Editing an antibody against an archease domain

The target was an archease domain-containing protein from a Thermotogota bacterium, possibly a single domain of it: MSRKAKKVIRIEEVEHTADIRLRLCVEEIQEFYLGVVEAMRYLTGVEALSKAETVISLKLEGRLEDQIFDLGNELIFQLSRGFFPIALSKIGSELKVELGRVVQHPTVELKALTYHELKVTAFPNGFCTYLIFDV

The starting binder was an antibody Fv, with a heavy and a light variable domain: VH: EVQLVESGGGLVQPGGSLRLSCAASGFSISLSSIHWVRQAPGKGLEWVAVVKIWTGKTNYADSVKGRFTISADTSKNTAYLQMNSLRAEDTAVYYCSRVLGYVIGSVQYWGQGTLVTVSS VL: DIQMTQSPSSLSASVGDRVTITCRASQDIFYDLAWYQQKPGKAPKLLIYSDDKRQSGVPSRFSGSRSGTDFTLTISSLQPEDFATYYCQQHDFSGSFSTFGQGTKVEIK

This is the structural model for those sequences.
């Protein structure tokens, strides 16, 4: 019996400005936080040490799209400081992010995650949004 | 540098048990999917199991379901494959690999493998 | 479950030949597909990820492409070091499952 079809992240370079566009799909809403981390690792090739150097907390405010936007832009900032996530924990309305020191530096410099096309859409087997990064 | 090192392979009789380890260094497995893939002598690659560490979700190939258990200990940055009720057809080199589960389904890093031989 | 049917199971070719290997997925869904090279006694080596992206250090003679559920690895001009077995791999989007093709052995003619 066939497995149900699942959506896969496909990278689409649509405009030849300083933008990168990808589609992130998850089975459950809370997977979007890990999905943002995975998308950034995919785009940049970054790796960090498994020992937490520091910890930050993000207040998860507004709609899910706002939370994804805030997380993405916070992680871009932390990456510019040489840190990247090694663990995530959601505790109520806060996301605890354990950060490790980068040892495999990004091959692409991300400047911002934009609101452009950032809209979580429900599907029978999951949820998807586009993520558009300025580079 | 990013590394995965498998250990725990060896010779075992049918019906026996082994526990394989996959020790990671240079990255945290906390946000990774760790897979086990095996290759019987002279045969192709066969996917065995996955643990999606952040969610705790696991899955297994039908050929090992009920006999093998995949797990991880993030404090040791190590994944494990507990293999019970071993059969001759489980004889293979076992590789662990790291995959970005939500974005890309491709294997980015492989270990060197550990040999499991199931023989009377 | 998604089946990956790889063809041919083996082929013979000469240095300089253009070689094409195909994987077909049993379902028309979105996936990323990878290609690996494996030489005897060694672990598989990633060649192509995300359908058509070459891994760092992989020669430009290797290319990947996709048309619907058909995925192709092409070696534009076969070199002596390219005689090996090649595998395609897909991962289910949910991360709960993965499948390899059966492999294609490329042999010297």
């Amino acid at each position: 019996m066939s497995r149900k079809a699942k959506k896969v992240i496909r990278i689409e370079e649509v405009e030849h400005t300083a933008d990168i566009r990808l589609r992130l799909c998850v089975e459950e809403i809370q997977e979007f936080y890990l999905g943002v981390v995975e998308a950034m690792r995919y785009l940049t090739g970054v790796e960090a040490l498994s020992k937490a150097e520091t910890v930050i907390s993000l207040k998860l405010e507004g709609r899910l799209e706002d939370q994804i936007f805030d997380l993405g832009n916070e992680l871009i900032f932390q990456l510019s400081r040489g840190f990247f996530p090694i663990a995530l924990s959601k505790i109520g309305s806060e996301l605890k992010v354990e950060l490790g020191r980068v040892v495999q530096h990004p091959t692409v410099e991300l400047k911002a995650l934009t609101y452009h096309e950032l809209k979580v859409t429900a599907f029978p087997n999951g949820f998807c949004t586009y993520l558009i990064f300025d580079v | 540098e990013v590394q995965l090192v498998e250990s725990g392979g060896g010779l075992v009789q049918p019906g026996g048990s082994l526990r394989l380890s996959c020790a990671a260094s240079g990255f945290s497995i906390s946000l990774s999917s760790i897979h086990w893939v095996r290759q019987a002598p002279g045969k192709g690659l066969e996917w065995v199991a996955v643990v999606k560490i952040w969610t705790g979700k696991t899955n297994y190939a039908d050929s090992v379901k009920g006999r093998f258990t995949i797990s991880a200990d993030t404090s040791k940055n190590t994944a494990y494959l507990q293999m019970n009720s071993l059969r001759a057809e489980d004889t293979a080199v076992y590789y662990c690999s790291r995959v970005l589960g939500y974005v890309i389904g491709s294997v980015q890093y492989w270990g060197q493998g550990t040999l499991v031989t199931v023989s009377s | 479950d998604i089946q990956m049917t790889q063809s041919p199971s083996s082929l013979s070719a000469s240095v300089g030949d253009r070689v094409t290997i195909t994987c077909r997925a049993s379902q028309d869904i979105f996936y990323d597909l990878a290609w690996y090279q494996q030489k005897p006694g060694k672990a598989p080596k990633l060649l192509i990820y995300s359908d058509d992206k070459r891994q760092s250090g992989v020669p430009s003679r290797f290319s990947g492409s996709r048309s619907g559920t058909d995925f192709t690895l092409t070696i534009s001009s076969l070199q002596p070091e390219d005689f090996a077995t090649y595998y395609c791999q897909q991962h289910d989007f949910s991360g709960s499952f993965s499948t390899f093709g059966q492999g294609t052995k490329v042999e010297i003619k």

The site on the target covered a helical stretch from Gln30 to Tyr42, strands around Leu24, Ile86 and Cys128, and nearby loops. Residues are numbered sequentially along each chain, without an antibody numbering scheme.

All structures, and all verdicts on whether binding rose, fell or held, were computed rather than measured. Each design was built on the best one so far, called the reference, and compared with it. The starting antibody had no reliably modelled placement on the target.

The first design made the heavy-chain edit Ser32Asn, and predicted binding improved. The new asparagine, in CDR-H1, formed a hydrogen bond with target Arg41. Its amide reaches farther than a serine hydroxyl and makes a good partner for arginine, which may have helped the antibody settle. This design became the reference.

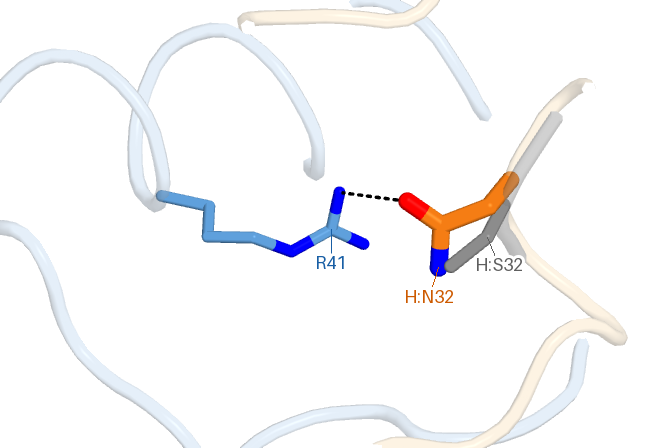
Heavy-chain Ser32Asn beside target Arg41, with the old side chain in gray, the new one in orange and target residues in blue. In every panel, a dashed line is a polar contact in that particular model; the text follows the consensus of the predictions, so the two can differ.

For the design combining heavy-chain Gly101Arg with light-chain Ser94Ile, predicted affinity declined. In the reference, Gly101 of CDR-H3 grazed target Glu38 and Ser94 of CDR-L3 rested against target Glu27. An arginine near a glutamate might seem attractive, but the variant had no dependable placement, and neither edit could be singled out as the cause.

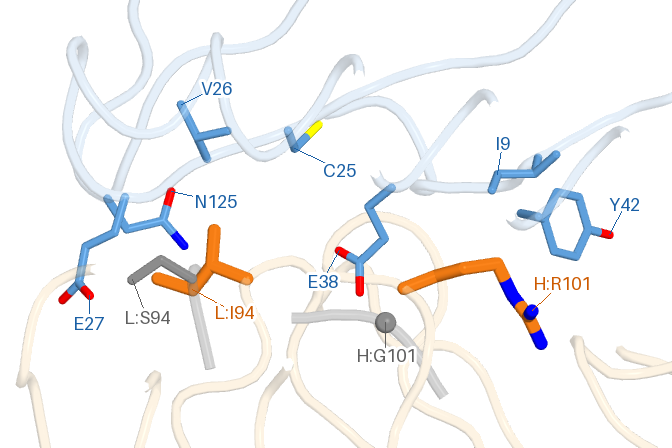
Light-chain Ser94Ile and heavy-chain Gly101Arg, with target residues including Glu27, Glu38 and Tyr42.

With heavy-chain Trp54Phe and Gly101Gln, predicted affinity came out far ahead of the reference. In CDR-H2, the tryptophan had lain against target Gln30, Tyr33, Leu34 and Leu88 and hydrogen-bonded to the Leu88 backbone. The smaller phenylalanine kept just the leucines, good partners for a nonpolar ring. Gln101 hydrogen-bonded through its backbone to target Glu38, and heavy-chain Val2, Leu100 and Tyr102 gained contacts with target Glu47, Glu38 and Leu24, respectively. CDR-H3 seemed better seated, though the credit could not be divided. Both edits were carried forward.

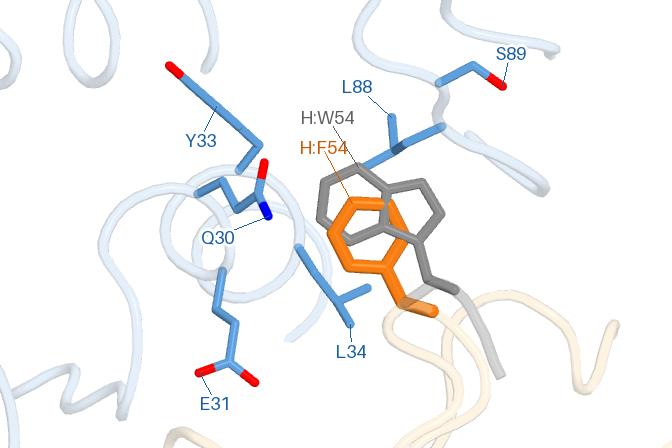
Heavy-chain Trp54Phe among target Gln30, Tyr33, Leu34 and Leu88.

Bearing heavy-chain Ser28Asn and Gln101Pro, the antibody was predicted to bind much less strongly. Ser28 had touched target Ser50 and Ile86 and hydrogen-bonded to the Ile86 backbone. Proline lacks a backbone NH, so it may have broken the bond from position 101 to target Glu38. No clear binding mode emerged, however, and either edit could have been responsible.

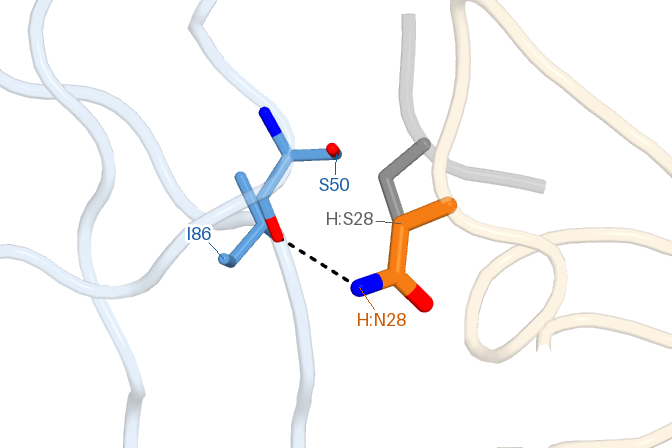
Heavy-chain Ser28Asn near target Ser50 and Ile86.

In the heavy-chain Ser30Glu design, the modelled interaction was greatly weakened. This CDR-H1 serine had also hydrogen-bonded to the backbone of target Ile86, and with glutamate the antibody could no longer be placed reliably. A long, charged side chain probably fitted poorly so close to the target strand.

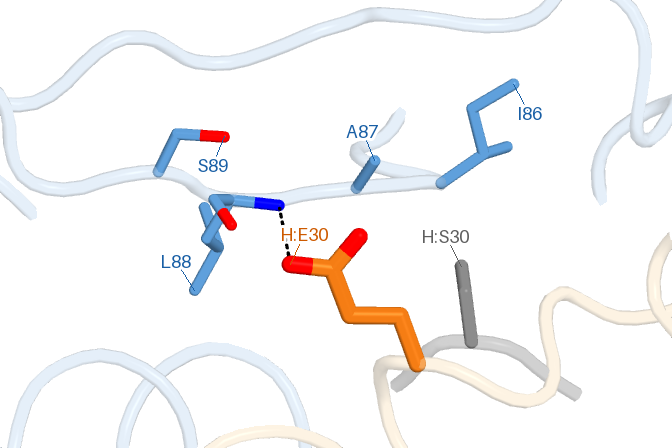
Heavy-chain Ser30Glu beside target Ile86, Ala87, Leu88 and Ser89.

After light-chain Phe30Tyr, predicted binding remained comparable. The CDR-L1 phenylalanine had leaned on target Ala5 and Cys25, whereas tyrosine only brushed target Arg23. Elsewhere, heavy-chain Lys57 picked up a contact with target Glu27. The ring's original contacts apparently mattered little, and the reference stayed as it was.

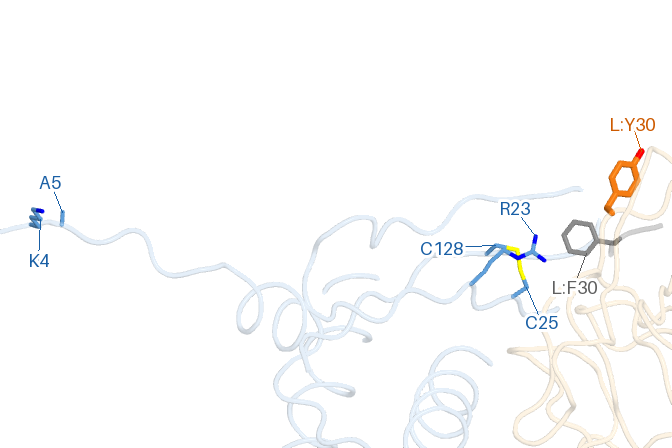
Light-chain Phe30Tyr with target residues including Ala5, Arg23 and Cys25.

For heavy-chain Leu31Phe together with Leu100Phe, predicted affinity fell sharply. Phe31 kept the leucine's contacts with target Leu34 and Pro85 through Leu88, adding Val37, while Phe100 still lay against target Glu38 and Tyr42. But heavy-chain Asn32 lost its hydrogen bond to target Arg41, heavy-chain Thr55 left target Glu31, and light-chain Tyr49 left target Tyr42. One or both rings may have wedged the surrounding interface open.

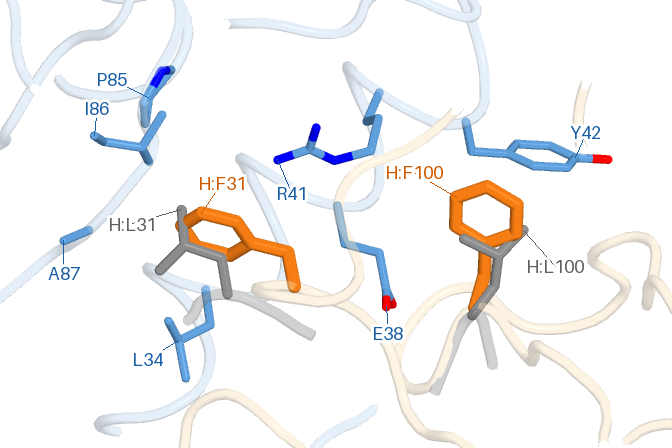
Heavy-chain Leu31Phe and Leu100Phe, with target residues including Leu34, Glu38, Tyr42 and Ile86.

The design with heavy-chain Phe27Asp and Phe54Val came out far behind in predicted affinity. Phe27 had only skimmed target Glu47 and Ala48, while Phe54 had covered target Leu34 and Leu88. Aspartate could have been repelled by Glu47, and valine may have been too short to span the leucines. With no trustworthy complex for the pair, both explanations remained guesses.

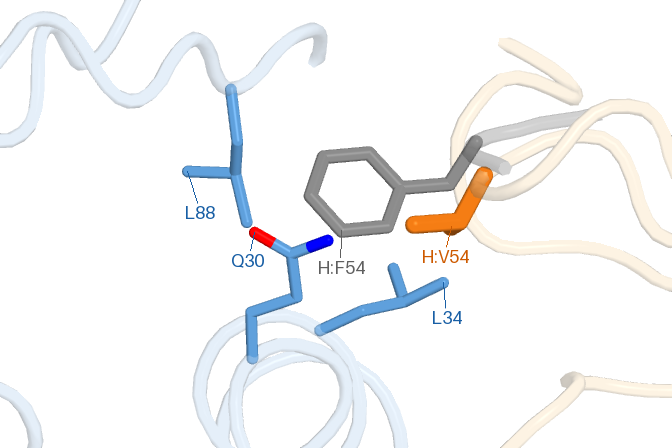
Heavy-chain Phe54Val, laid onto the earlier design's pose, with target Gln30, Leu34 and Leu88.

Bearing light-chain Phe93Asp, the antibody was predicted to bind less strongly. The CDR-L3 phenylalanine had nestled against target Cys25, Phe123, Asn125, Gly126 and Cys128, a largely nonpolar patch ill suited to a carboxylate. Aspartate instead made a backbone-to-backbone hydrogen bond with target Lys7. The antibody shifted, and heavy-chain Tyr102 lost its contact with target Leu24 and its backbone bond to target Cys25.

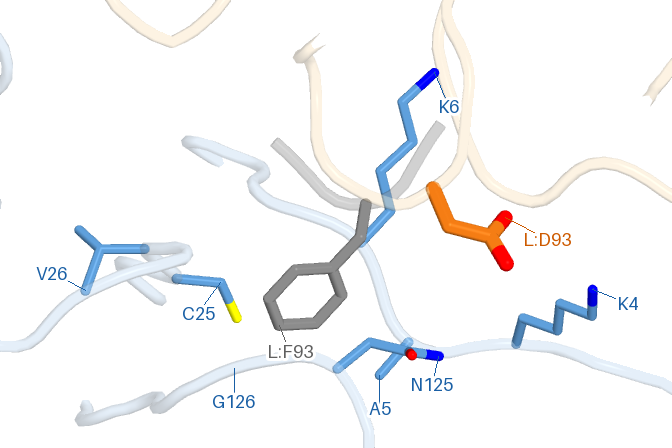
Light-chain Phe93Asp with target residues including Cys25, Asn125 and Gly126.

In the light-chain Phe93Tyr design, the modelled interaction was severely weakened. The antibody moved again, and tyrosine left the patch, making only glancing contact with target Arg10. Since even an added hydroxyl was costly, the patch seemed to favor a ring with no polar tip.

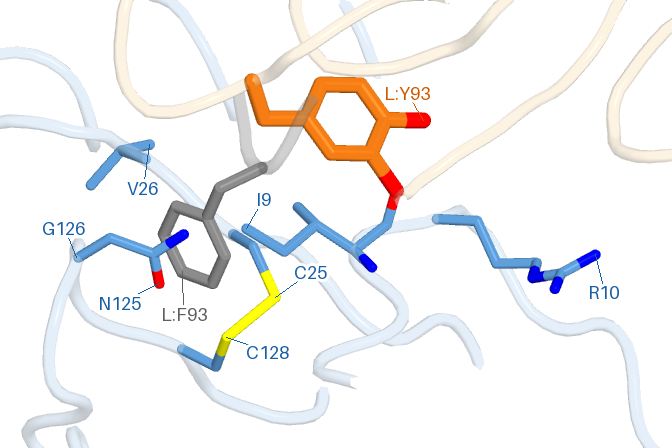
Light-chain Phe93Tyr with target residues including Arg10, Cys25 and Cys128.

After heavy-chain Gly105Pro and light-chain Asp51Ala, predicted binding improved. The glycine had scarcely reached target Lys7, whereas proline sat against target Arg10 and may have stiffened CDR-H3. Alanine, in CDR-L2, gave up the aspartate's salt bridge to target Lys6 and made no lasting contact. On the heavy chain, Phe27 gained a backbone hydrogen bond to target Ser50, Ser30 met target Ala87 and Ile104 met target Tyr42, while Ser28 lost touch with target Ser50. Neither edit was tested alone, and both entered the reference.

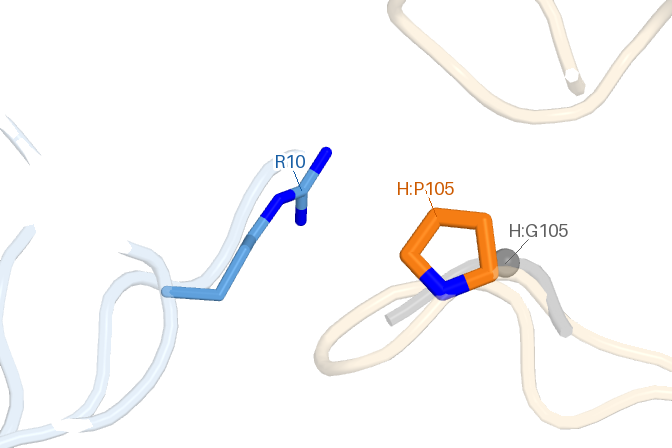
Heavy-chain Gly105Pro beside target Arg10.

For heavy-chain Phe54Arg with Val103Ile, predicted affinity dropped steeply. Phe54 had rested on target Gln30, Leu34 and Leu88, while Val103 touched target Leu22 and Ala39 and bonded through its backbone to target Glu38. The variant found no convincing placement. A charge against the leucines could explain that, as could extra bulk at position 103.

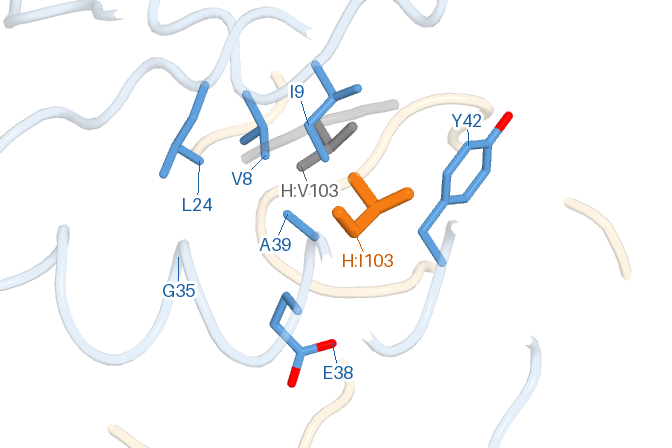
Heavy-chain Val103Ile with target residues including Leu24, Glu38, Ala39 and Tyr42.

Heavy-chain Ile104Pro with light-chain Phe30Tyr came out behind the reference in predicted affinity. Proline kept the isoleucine's contact with target Ile11 but lost target Tyr42. Light-chain Phe30 had by now lain on target Val8, Ile9 and Arg23, and tyrosine met Lys6, Val8 and Arg10 instead. The antibody shifted, and heavy-chain Lys52 lost its salt bridge to target Glu31. Phe30Tyr had been neutral before, which cast suspicion on the proline, although that test used an earlier reference.

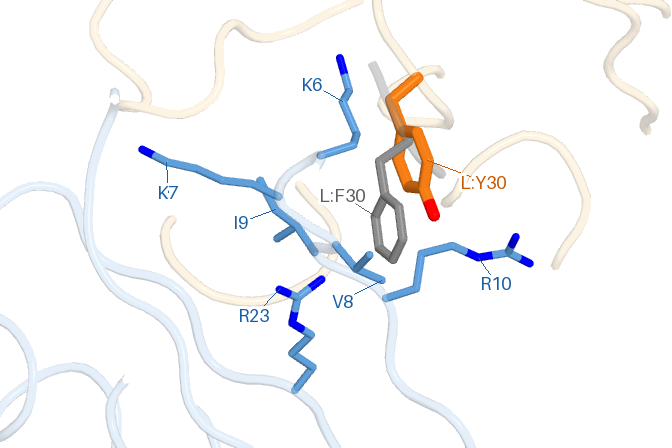
Light-chain Phe30Tyr with target residues including Lys6, Val8, Arg10 and Arg23.

Bearing light-chain Phe30Glu, the antibody was predicted to bind with about the same strength. Glutamate gave up the ring's contacts and only brushed target Lys6 and Lys7, forming no salt bridge. Heavy-chain Val103 gained a backbone hydrogen bond to target Arg10, while heavy-chain Phe27 lost its bond to target Ser50. Light-chain position 30 again looked tolerant, and the reference was unchanged.

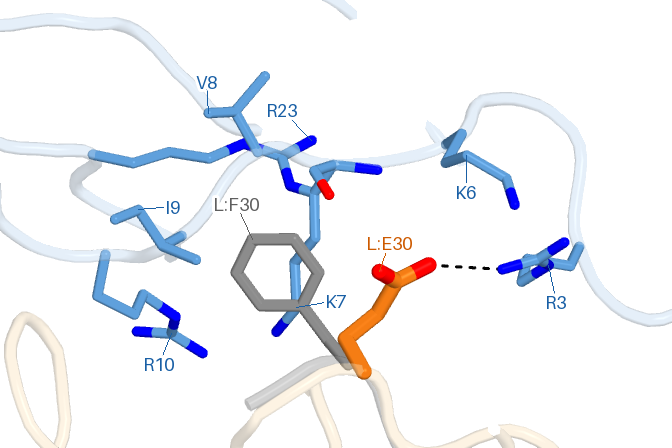
Light-chain Phe30Glu with target residues including Lys6, Lys7, Val8 and Arg23.

In the design pairing heavy-chain Ser28Glu with light-chain Ser94Ile, the modelled interaction was weakened. Glu28 traded the serine's packing and hydrogen bond at target Ile86 for similar contacts with target Ser50. Ile94 kept target Glu27 and added Val26 and Asn125, but neighboring light-chain Phe93 lost its own contact with that asparagine. Heavy-chain Phe27 also lost its bond to target Ser50. The larger side chains may have displaced useful neighbors, though their separate effects were unknown.

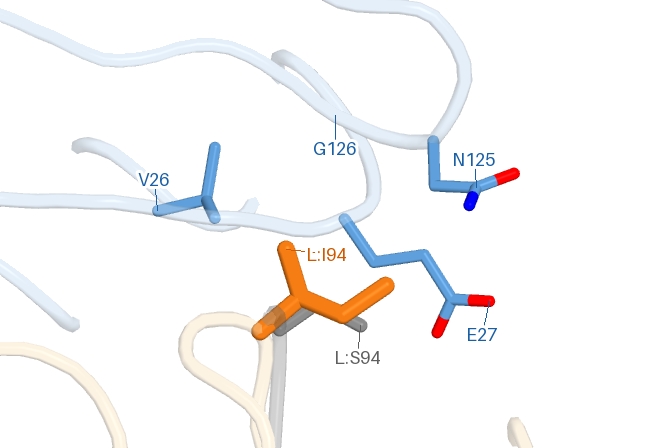
Light-chain Ser94Ile among target Val26, Glu27, Asn125 and Gly126.

After heavy-chain Tyr102Leu, predicted binding deteriorated badly. The tyrosine had been lodged between strand and helix, against target Leu24, Val26, Glu31, Leu34, Gly35 and Glu38. It hydrogen-bonded to target Glu31, and its backbone bonded to target Arg10, Cys25 and Glu38. Leucine kept only its packing on Glu31, Leu34 and Glu38 and the backbone bond to Glu38. It apparently lacked the reach and the hydroxyl to tie both sides together.

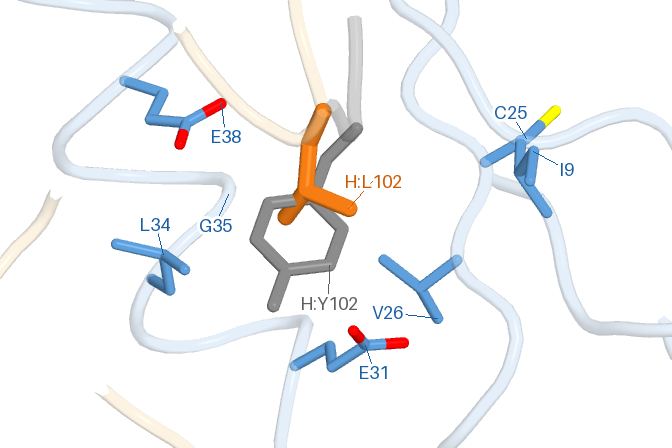
Heavy-chain Tyr102Leu with target residues including Cys25, Val26, Glu31, Leu34 and Glu38.

For heavy-chain Phe27Ser, predicted affinity declined sharply. Phe27 had engaged target Ser50 only through its backbone, and serine merely grazed target Arg41 and Ala48. Heavy-chain Val2 and Arg98 lost their packing and salt bridge, respectively, with target Glu47, and light-chain Phe93 left target Phe123. Direct contacts hardly explained so large a drop, but the ring may have supported the shape of CDR-H1 from within.

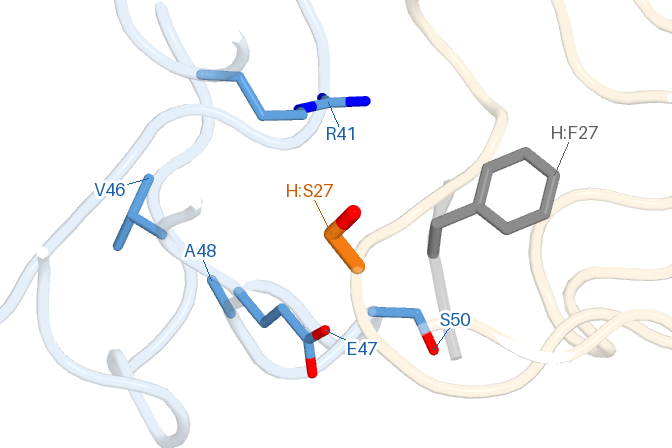
Heavy-chain Phe27Ser with target residues including Arg41, Glu47, Ala48 and Ser50.

The best design overall carried heavy-chain Ser32Asn, Trp54Phe, Gly101Gln and Gly105Pro, plus light-chain Asp51Ala. It was predicted to bind far better than the start, with a confidently modelled interface: VH: EVQLVESGGGLVQPGGSLRLSCAASGFSISLNSIHWVRQAPGKGLEWVAVVKIFTGKTNYADSVKGRFTISADTSKNTAYLQMNSLRAEDTAVYYCSRVLQYVIPSVQYWGQGTLVTVSS VL: DIQMTQSPSSLSASVGDRVTITCRASQDIFYDLAWYQQKPGKAPKLLIYSADKRQSGVPSRFSGSRSGTDFTLTISSLQPEDFATYYCQQHDFSGSFSTFGQGTKVEIK

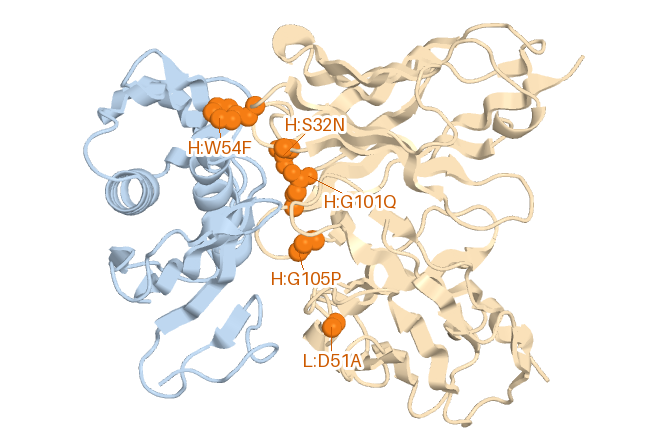
The final complex, with the target in pale blue, the binder in pale orange and side chains that differ from the start as orange spheres.

Against this target, the predictions favored an interface centered on CDR-H3. Heavy-chain Tyr102 supplied a long aromatic side chain with a hydroxyl between the target's helix and strand, while the backbone of positions 101 to 103 engaged target Glu38. Light-chain position 93 preferred phenylalanine against the target's Cys25 and Phe123 patch. The best design also covered the target's Leu34 and Leu88 surface with nonpolar heavy-chain Leu31 and Phe54, and held target Glu27, Glu28, Glu31 and Glu47 with heavy-chain Lys52, Lys57 and Arg98.

In CDR-H1, the predictions favored phenylalanine at 27, asparagine at 32 to meet target Arg41, and a small serine at 30, probably also at 28, beside the target's Ile86 strand. Light-chain position 30 accepted quite different side chains. The clearest things to avoid were a polar group at light-chain 93, glutamate at heavy-chain 30, and loss of the ring at heavy-chain 27 or 102. Paired edits also cautioned, less firmly, against extra bulk at heavy-chain 31, 100 or 103, a short or charged residue at 54, and proline at 101 or 104.